Designing a minibinder against 4-carboxymuconolactone decarboxylase

A binder at this site must cover a greasy helical surface of methionines, leucines and aromatic rings while also accommodating the charged and polar groups beside it. The target is 4-carboxymuconolactone decarboxylase from Actibacterium, and the binder is a helical protein of 93 residues. All structures and binding effects described here are computed estimates, which only experiments could confirm.

Target sequence: MSNDKTTDWNNGLEVVDSVYGAGASGMMKGLEGSPFVHDTVAQLFGEVWKDPTISMRDKRLMVIGVTAGLGRMDLIETQIAGALANDELSEAELAEIPRFLMYYVGAGNASAVFQGIQTAKAKRRG

Starting binder: SEEEAEFALRFLSMHLVNVGPEEQIEVLGEFGAKLLPDDEEEGASPEELEEREEAFKQLLRENPEILENLSGLTAEEAKEIFKAYWREYKAAQ

Modelled complex:
Amino acid sequence: MSNDKTTDWNNGLEVVDSVYGAGASGMMKGLEGSPFVHDTVAQLFGEVWKDPTISMRDKRLMVIGVTAGLGRMDLIETQIAGALANDELSEAELAEIPRFLMYYVGAGNASAVFQGIQTAKAKRRG
Amino acid sequence: SEEEAEFALRFLSMHLVNVGPEEQIEVLGEFGAKLLPDDEEEGASPEELEEREEAFKQLLRENPEILENLSGLTAEEAKEIFKAYWREYKAAQ
């Protein structure tokens, strides 16, 4: 029973929600039939994100760095929403992230990081 | 919901960059078909969902700029593109 493809998928979706917030994966449930999406959810989330060797918070900080390098404000917002749902980052830490990253990704990308953080905070306040 | 659709689009835009355009089109066609569940009809049949999926794959193959710019779209913008194309497709049938 354990290790069939549907069980691995469902375990992965639970991890997606634990990383990004309750209910985040709702529409993704309909994409199980895609082998690429299935394997990403089951393996990246169900095995790699779930593995405690590197904490969820530390993995998130790595992904924030990656998305900052891509200049993707929307992906940064998604990561910060998850961090806020899990209470991973203090206000002081949120303020330091774009300051630190500017030296590695440049001012334009750091501005995207700042704006993504502000948008996620604003949406959480209501 | 719109938040769930937005997350799914962001997830796909993040993780599909590592695969070729054929697989991107396959996944995004399926996503597009599910993005339009209730505006046109009450619950799409499996046959209708399959027709939508194939139509959206055709849209993406014919319009590579849409595929290239998906990361810059909101879920609502993506929905409007697929909805407009679906209406044209059905009118031509």
């Amino acid at each position: 029973m354990s290790n069939d493809k549907t069980t691995d998928w469902n375990n992965g979706l639970e991890v997606v929600d634990s990383v990004y917030g309750a209910g985040a994966s709702g529409m993704m449930k309909g994409l199980e039939g895609s082998p690429f999406v299935h394997d990403t959810v089951a393996q990246l989330f169900g095995e790699v994100w779930k593995d405690p060797t590197i904490s969820m918070r530390d993995k998130r900080l790595m992904v924030i760095g990656v998305t900052a390098g891509l200049g993707r404000m929307d992906l940064i917002e998604t990561q910060i929403a998850g961090a806020l749902a899990n209470d991973e980052l203090s206000e002081a830490e949120l303020a330091e992230i774009p300051r630190f990253l500017m030296y590695y990704v440049g001012a334009g990308n750091a501005s995207a990081v700042f704006q993504g953080i502000q948008t996620a905070k604003a949406k959480r306040r209501g | 919901s719109e938040e769930e659709a937005e997350f799914a689009l962001r997830f796909l835009s993040m993780h599909l960059v590592n695969v070729g355009p054929e697989e991107q089109i396959e996944v995004l066609g399926e996503f597009g078909a599910k993005l339009l569940p209730d505006d046109e009809e009450e619950g799409a049949s499996p046959e209708e969902l399959e027709e939508r999926e194939e139509a959206f794959k055709q849209l993406l193959r014919e319009n590579p700029e849409i595929l290239e710019n998906l990361s810059g779209l909101t879920a609502e913008e993506a929905k409007e593109i697929f909805k407009a194309y679906w209406r044209e497709y059905k009118a031509a049938q």

The binder faces the target mainly with its first two helices. Each variant adds mutations to the baseline, the best binder so far, and is compared with it.

1. R10W+S13R is computed to be strongly unfavorable. In the baseline, Arg10 of helix 1 forms a salt bridge with target Glu77, hydrogen bonds to Thr78 and the Asp74 backbone, and lies against Asp74 and Leu75. Tryptophan cannot supply that charge, while Arg13 replaces a hydrogen bond to target Arg72 with possible repulsion. The variant has no reliable binding geometry, so these explanations are inferences.

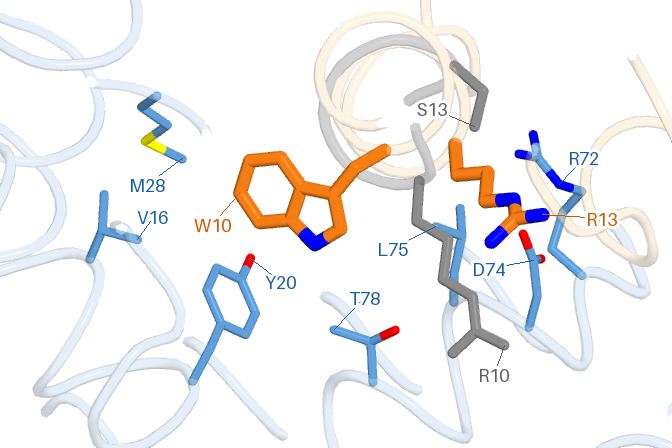
R10W+S13R near target Arg72, Asp74, Leu75 and Thr78, with old side chains in gray, new ones in orange and target residues in blue. Each close-up shows one of several predicted models, with close polar atoms joined by dashes; some don't hold up in repeat predictions, and the text doesn't count them.

2. The calculation heavily disfavors R10Q+K34R and cannot place it with confidence. Glutamine can hydrogen bond, but it is shorter than arginine and has no charge to pair with target Glu77. The helix 2 mutation, beside target Gly30, preserves charge and looks the milder of the two.

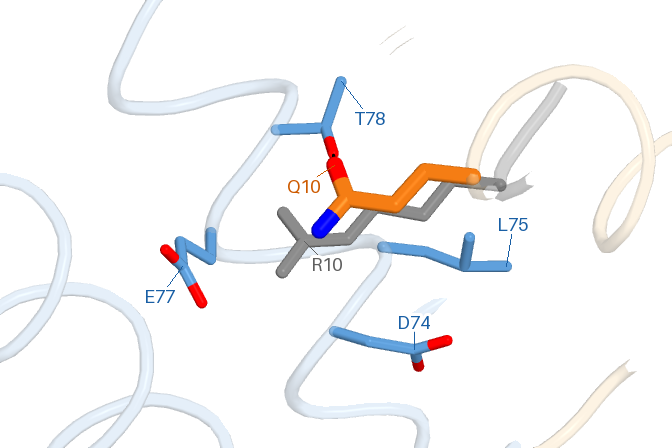
R10Q beside target Asp74, Leu75, Glu77 and Thr78.

3. L16V+E23G is much less likely to bind, by the model. Binder Leu16 rests on target Phe36, which Glu23 only grazes. Valine shortens the reach toward that ring, and both valine and glycine are poorer helix formers than the residues they replace. Either effect could explain why no clear arrangement emerges.

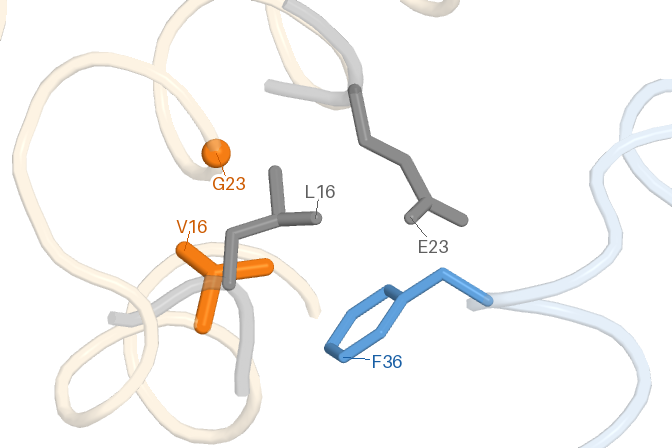
L16V+E23G around target Phe36.

4. F11I+E23N is strongly disfavored, with no dependable model of the complex. Binder Phe11 normally sits against target Met28, Thr40 and Phe45. A smaller, branched isoleucine probably cannot fill the space of a flat ring, although losing helix-friendly Glu23 may also contribute.

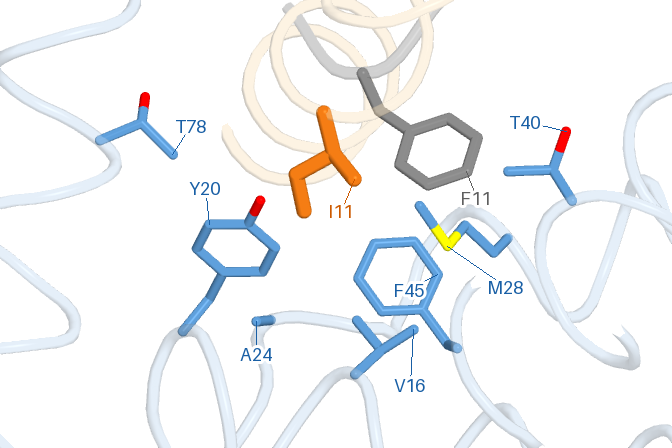
F11I among target Tyr20, Met28, Thr40 and Phe45.

5. For R10Y+F31L, the computed effect is very unfavorable, and the binder's position is uncertain. Tyrosine offers a hydroxyl but no salt bridge to target Glu77. Meanwhile, leucine removes the helix 2 ring that covers target Met27, and methionine often pairs well with aromatic rings.

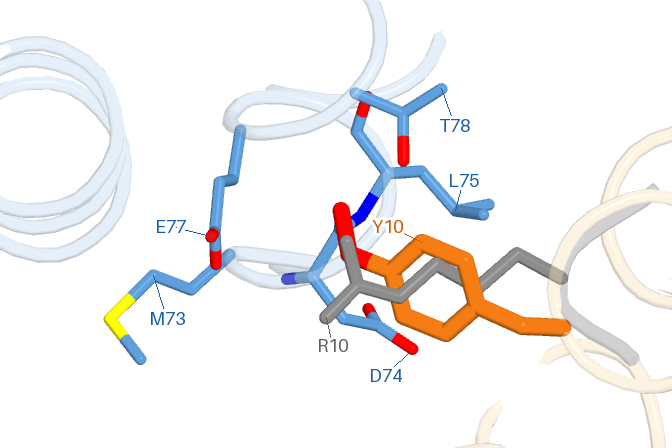
R10Y next to target Asp74, Leu75, Glu77 and Thr78.

6. F11L+V19I is disfavored by a wide margin. The binder shifts, and Leu11 meets target Tyr20 and Thr78 instead of Met28, Thr40 and Phe45. Binder Leu12 picks up target Met28, Val37 and Thr40, but Glu4, Phe7 and Arg10 each lose a contact. Ile19 in the binder's loop touches target Phe36 just as valine does, which suggests that losing the Phe11 ring drives the rearrangement.

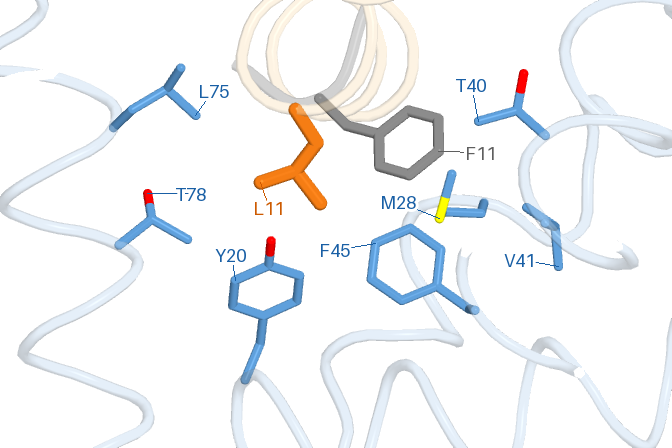
F11L with target Tyr20, Met28, Thr40, Phe45 and Thr78.

7. By the model, E4H+R10T is far less likely to bind, and it finds no settled position. Threonine is too short to reproduce the reach of Arg10 toward target Glu77. Histidine also puts a ring where binder Glu4 lies against target Gly26 and Met27.

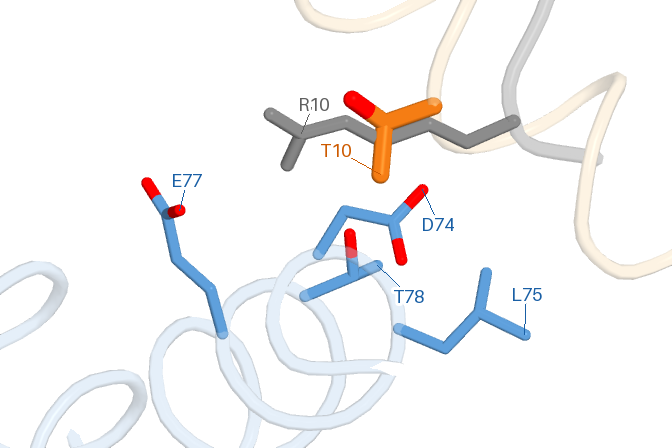
R10T facing target Asp74, Leu75, Glu77 and Thr78.

8. E4H+L16R is computed to be highly unfavorable. Arginine brings a charge to the nonpolar contact between binder Leu16 and target Phe36, where it may be poorly solvated. With no trustworthy structure, its effect cannot be separated from that of His4.

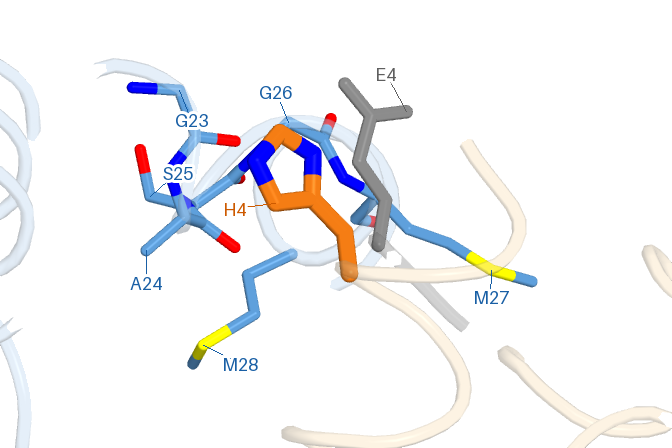
E4H near target Gly26 and Met27, with the variant overlaid on the baseline's pose.

9. F7R+R10N fares far worse in the calculation and yields no convincing complex. Binder Phe7 spans target Val16, Tyr20, Ala24, Met28 and Thr78, a largely nonpolar patch that seems ill suited to a charge. Asparagine at position 10 also gives up the salt bridge to target Glu77.

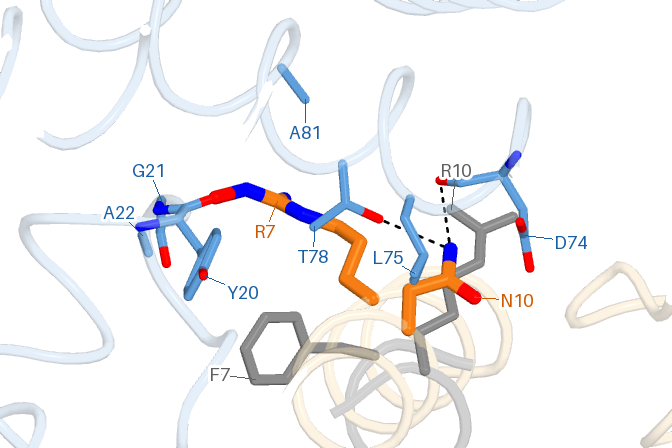
F7R+R10N near target Tyr20, Asp74, Leu75 and Thr78.

10. The calculation strongly disfavors R10N+V19F, leaving its placement unresolved. Binder Phe7 is intact this time, but short, neutral Asn10 still cannot do the work of arginine. A phenylalanine in the loop might also crowd target Phe36, where valine already makes contact.

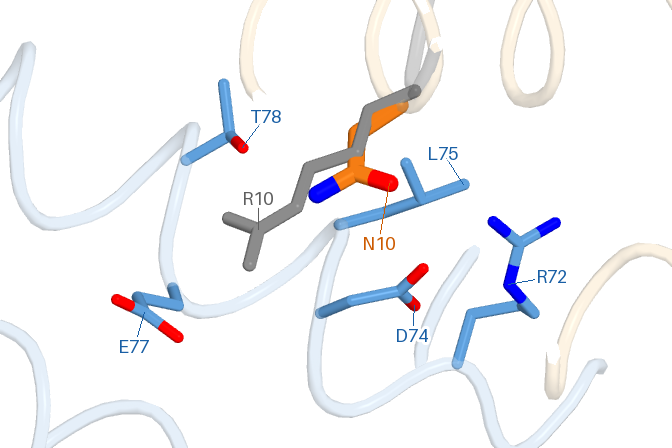
R10N alongside target Arg72, Asp74, Glu77 and Thr78.

11. F7Y+K34E is much less likely to bind, by the model, and no firm geometry is found. Tyrosine adds only a hydroxyl, but burying one near target Val16 and Met28 could be costly. The charge reversal beside target Gly30 is another possible cause, especially as the binder is already rich in acidic residues.

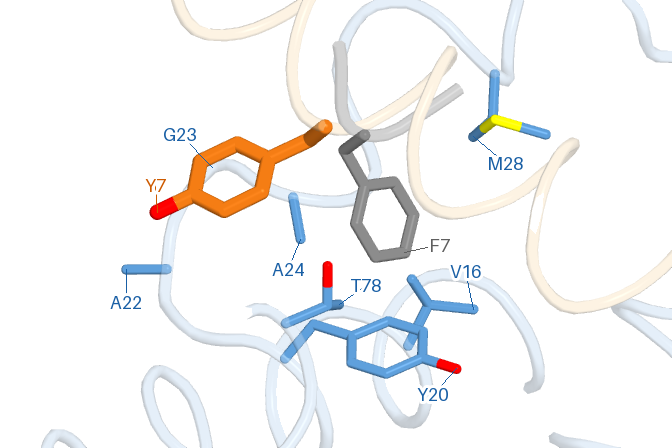
F7Y among target Val16, Tyr20, Ala24 and Met28.

12. S13E+L16Q is computed to be very unfavorable, with no credible bound arrangement. Glutamate could in principle pair with target Arg72, although target Asp74 is also nearby. Any such gain may be outweighed by putting polar glutamine where leucine covers target Phe36.

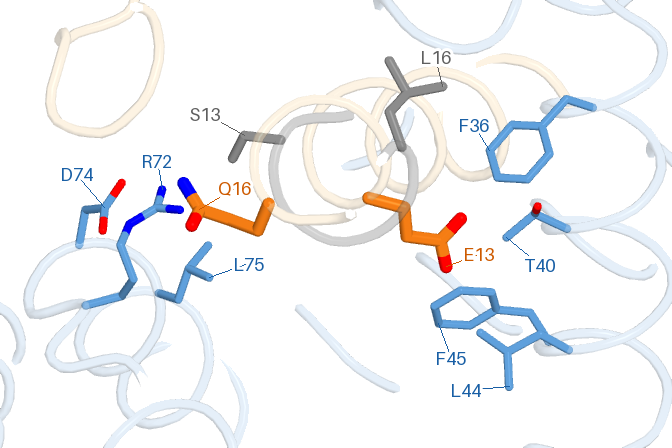
S13E+L16Q near target Phe36, Arg72 and Asp74, with the variant superimposed on the baseline's pose.

13. E4T+F7Y is heavily disfavored and cannot be positioned reliably. Threonine alters the contact with target Gly26 and Met27 and may weaken the start of helix 1. Still, Tyr7 has now accompanied large predicted losses with two different partners, which points toward its hydroxyl.

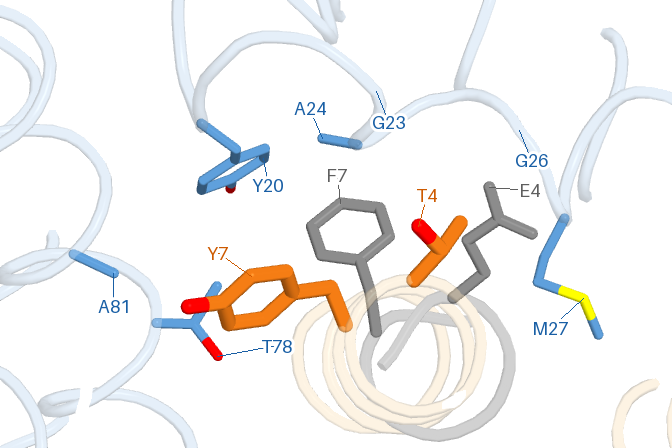
E4T+F7Y beside target Tyr20, Ala24, Gly26 and Met27.

14. F7L+S71Y makes binding far less likely in the model, which gives no consistent placement. Leucine remains nonpolar but covers less surface than Phe7. Ser71 in helix 4 bonds to target Arg72 through its backbone, so tyrosine need not break that bond, though its bulk could interfere.

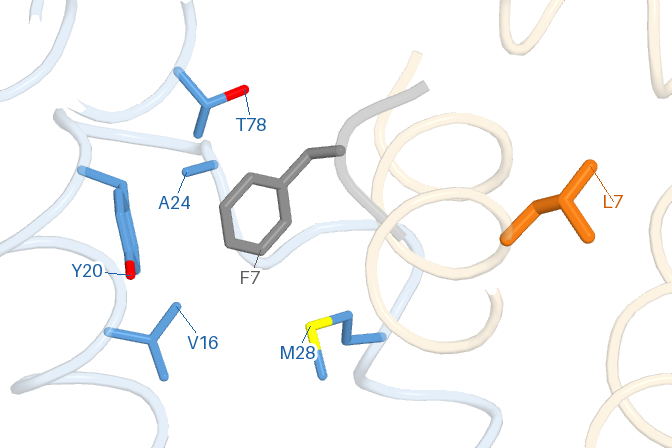
F7L against target Val16, Tyr20 and Met28, with the variant laid over the baseline's pose.

15. E4A+M14E is computed to be roughly neutral, and the baseline stays. Ala4 keeps target Gly26 but loses Met27, while Glu14 keeps target Leu75 but loses Thr67. Binder Lys34 gains a hydrogen bond to the target's Gly30 backbone, while Arg10 leaves target Leu75 and the Ser71 backbone bond disappears. Positions 4 and 14 appear to have some latitude, unless their effects cancel.

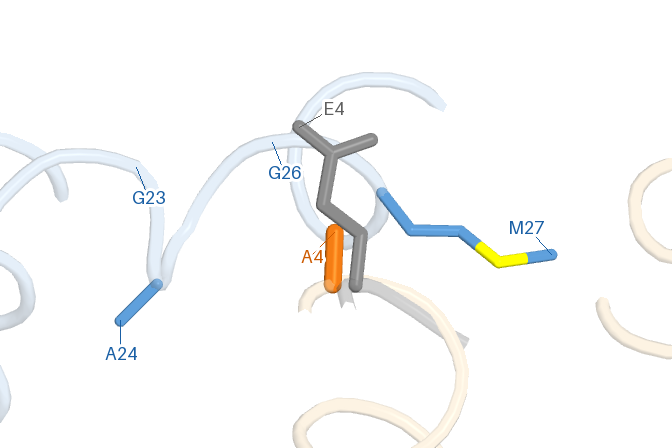
E4A next to target Gly26 and Met27.

16. S13N+E30L is favored by the calculation and becomes the baseline. Where binder Glu30 touches only target Leu31, leucine reaches Gly33 and Ser34 as well. Asn13 gives up the hydrogen bond to target Arg72 and only brushes it. The broader nonpolar contact on helix 2 is the likelier source of the gain, though neither mutation is tested alone.

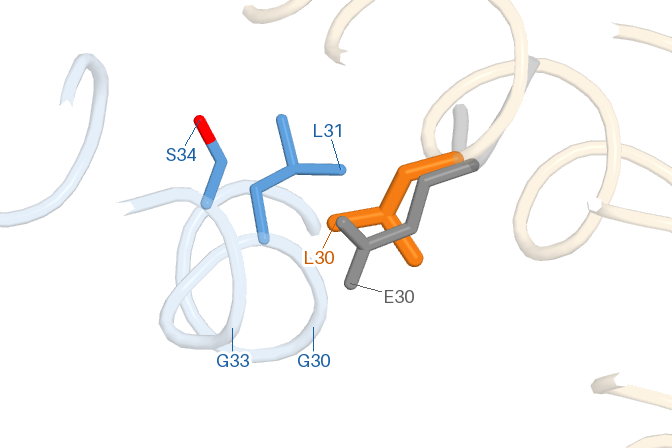
E30L with target Gly30, Leu31, Gly33 and Ser34.

17. A5I+R10K is computed to be strongly unfavorable against the new baseline. Lys10 retains the salt bridge to target Glu77 but loses both hydrogen bonds and the packing on Asp74 and Leu75. Binder Phe7 also leaves target Met28, and the Ser71 bond to target Arg72 is lost. Ile5, like alanine, scarcely meets target Met27. Charge alone therefore seems a poor substitute for arginine's broad guanidinium group.

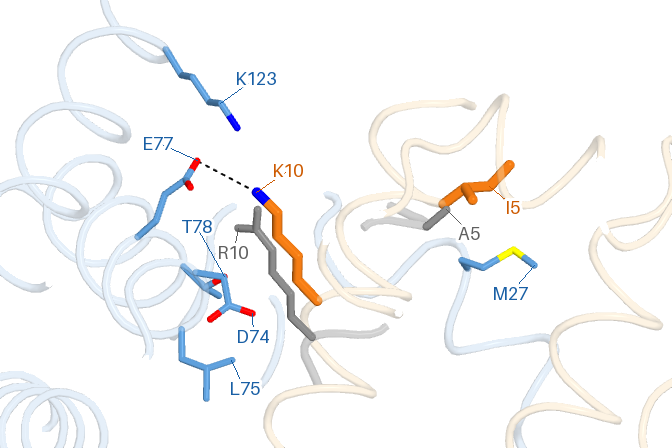
A5I+R10K near target Met27, Asp74, Glu77 and Thr78.

18. R10E+K34R is far less likely to bind, by the model. Of the arginine's contacts, Glu10 keeps only the hydrogen bond to target Thr78. It removes a like-charge pairing with target Lys123 but places an acid near Asp74 and Glu77, and binder Met14 loses target Thr67. Arg34 adds a hydrogen bond to the target's Gly30 backbone, apparently too little to compensate.

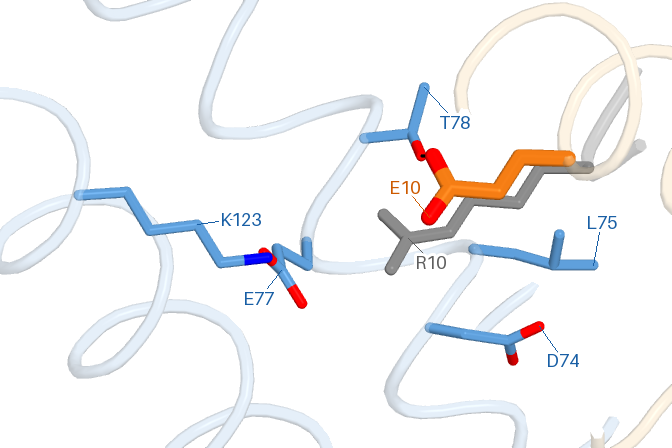
R10E among target Asp74, Glu77, Thr78 and Lys123.

19. L28Y+P37E is computed to be favorable and is carried forward. Neither helix 2 position touches the target consistently, before or after. Elsewhere, binder Phe11 gains target Val16 and Tyr20, and His15 forms a hydrogen bond to Tyr20. In exchange, Glu4 loses target Gly26, Phe7 loses Thr78, and Arg10 loses its bond to the Asp74 backbone. Replacing proline may steady the helix and adjust how the binder sits, but the contacts do not establish a cause.

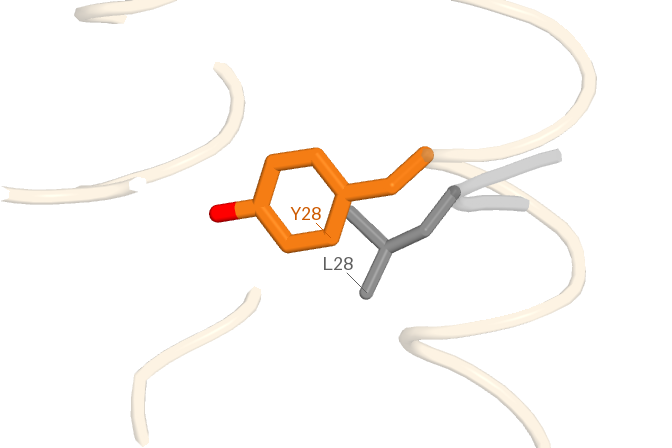
L28Y on the binder, with no target residue close enough to be drawn.

The best design carries S13N+L28Y+E30L+P37E. It is far more likely to bind than the starting design, by the model, and its interface is predicted with confidence.

Final binder: SEEEAEFALRFLNMHLVNVGPEEQIEVYGLFGAKLLEDDEEEGASPEELEEREEAFKQLLRENPEILENLSGLTAEEAKEIFKAYWREYKAAQ

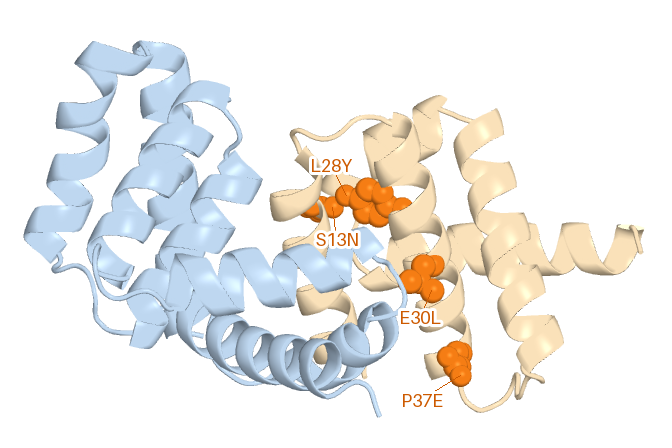
The final complex, with the target in pale blue, the binder in pale orange and the side chains that differ from the start as orange spheres.

The predictions favor a mostly nonpolar face built around phenylalanines at binder positions 7 and 11. Both contact target Val16, Tyr20 and Met28, and Phe11 extends to Thr40, Val41 and Phe45. Beside them, binder His15 supplies a hydrogen bond to target Tyr20. Nonpolar side chains fill out the surface: binder Leu16, Val19 and Val27 meet target Phe36, Leu12 and Leu30 meet target Leu31, Ala8 and Phe31 meet target Met27, and Met14 and Val17 meet target Leu75.

Arginine remains the preferred residue at position 10. Every variant replacing it is strongly disfavored, although it is not among the firm contacts of the final model. The calculations also argue against shrinking Phe7 or Phe11, adding polarity at position 7, and making Leu16 smaller or polar. Because mutations are always paired, these preferences rest on recurring patterns. Positions 4, 13 and 14 tolerate some substitutions, and the predicted gains come with a leucine at position 30 and with helix 2 changes away from the target.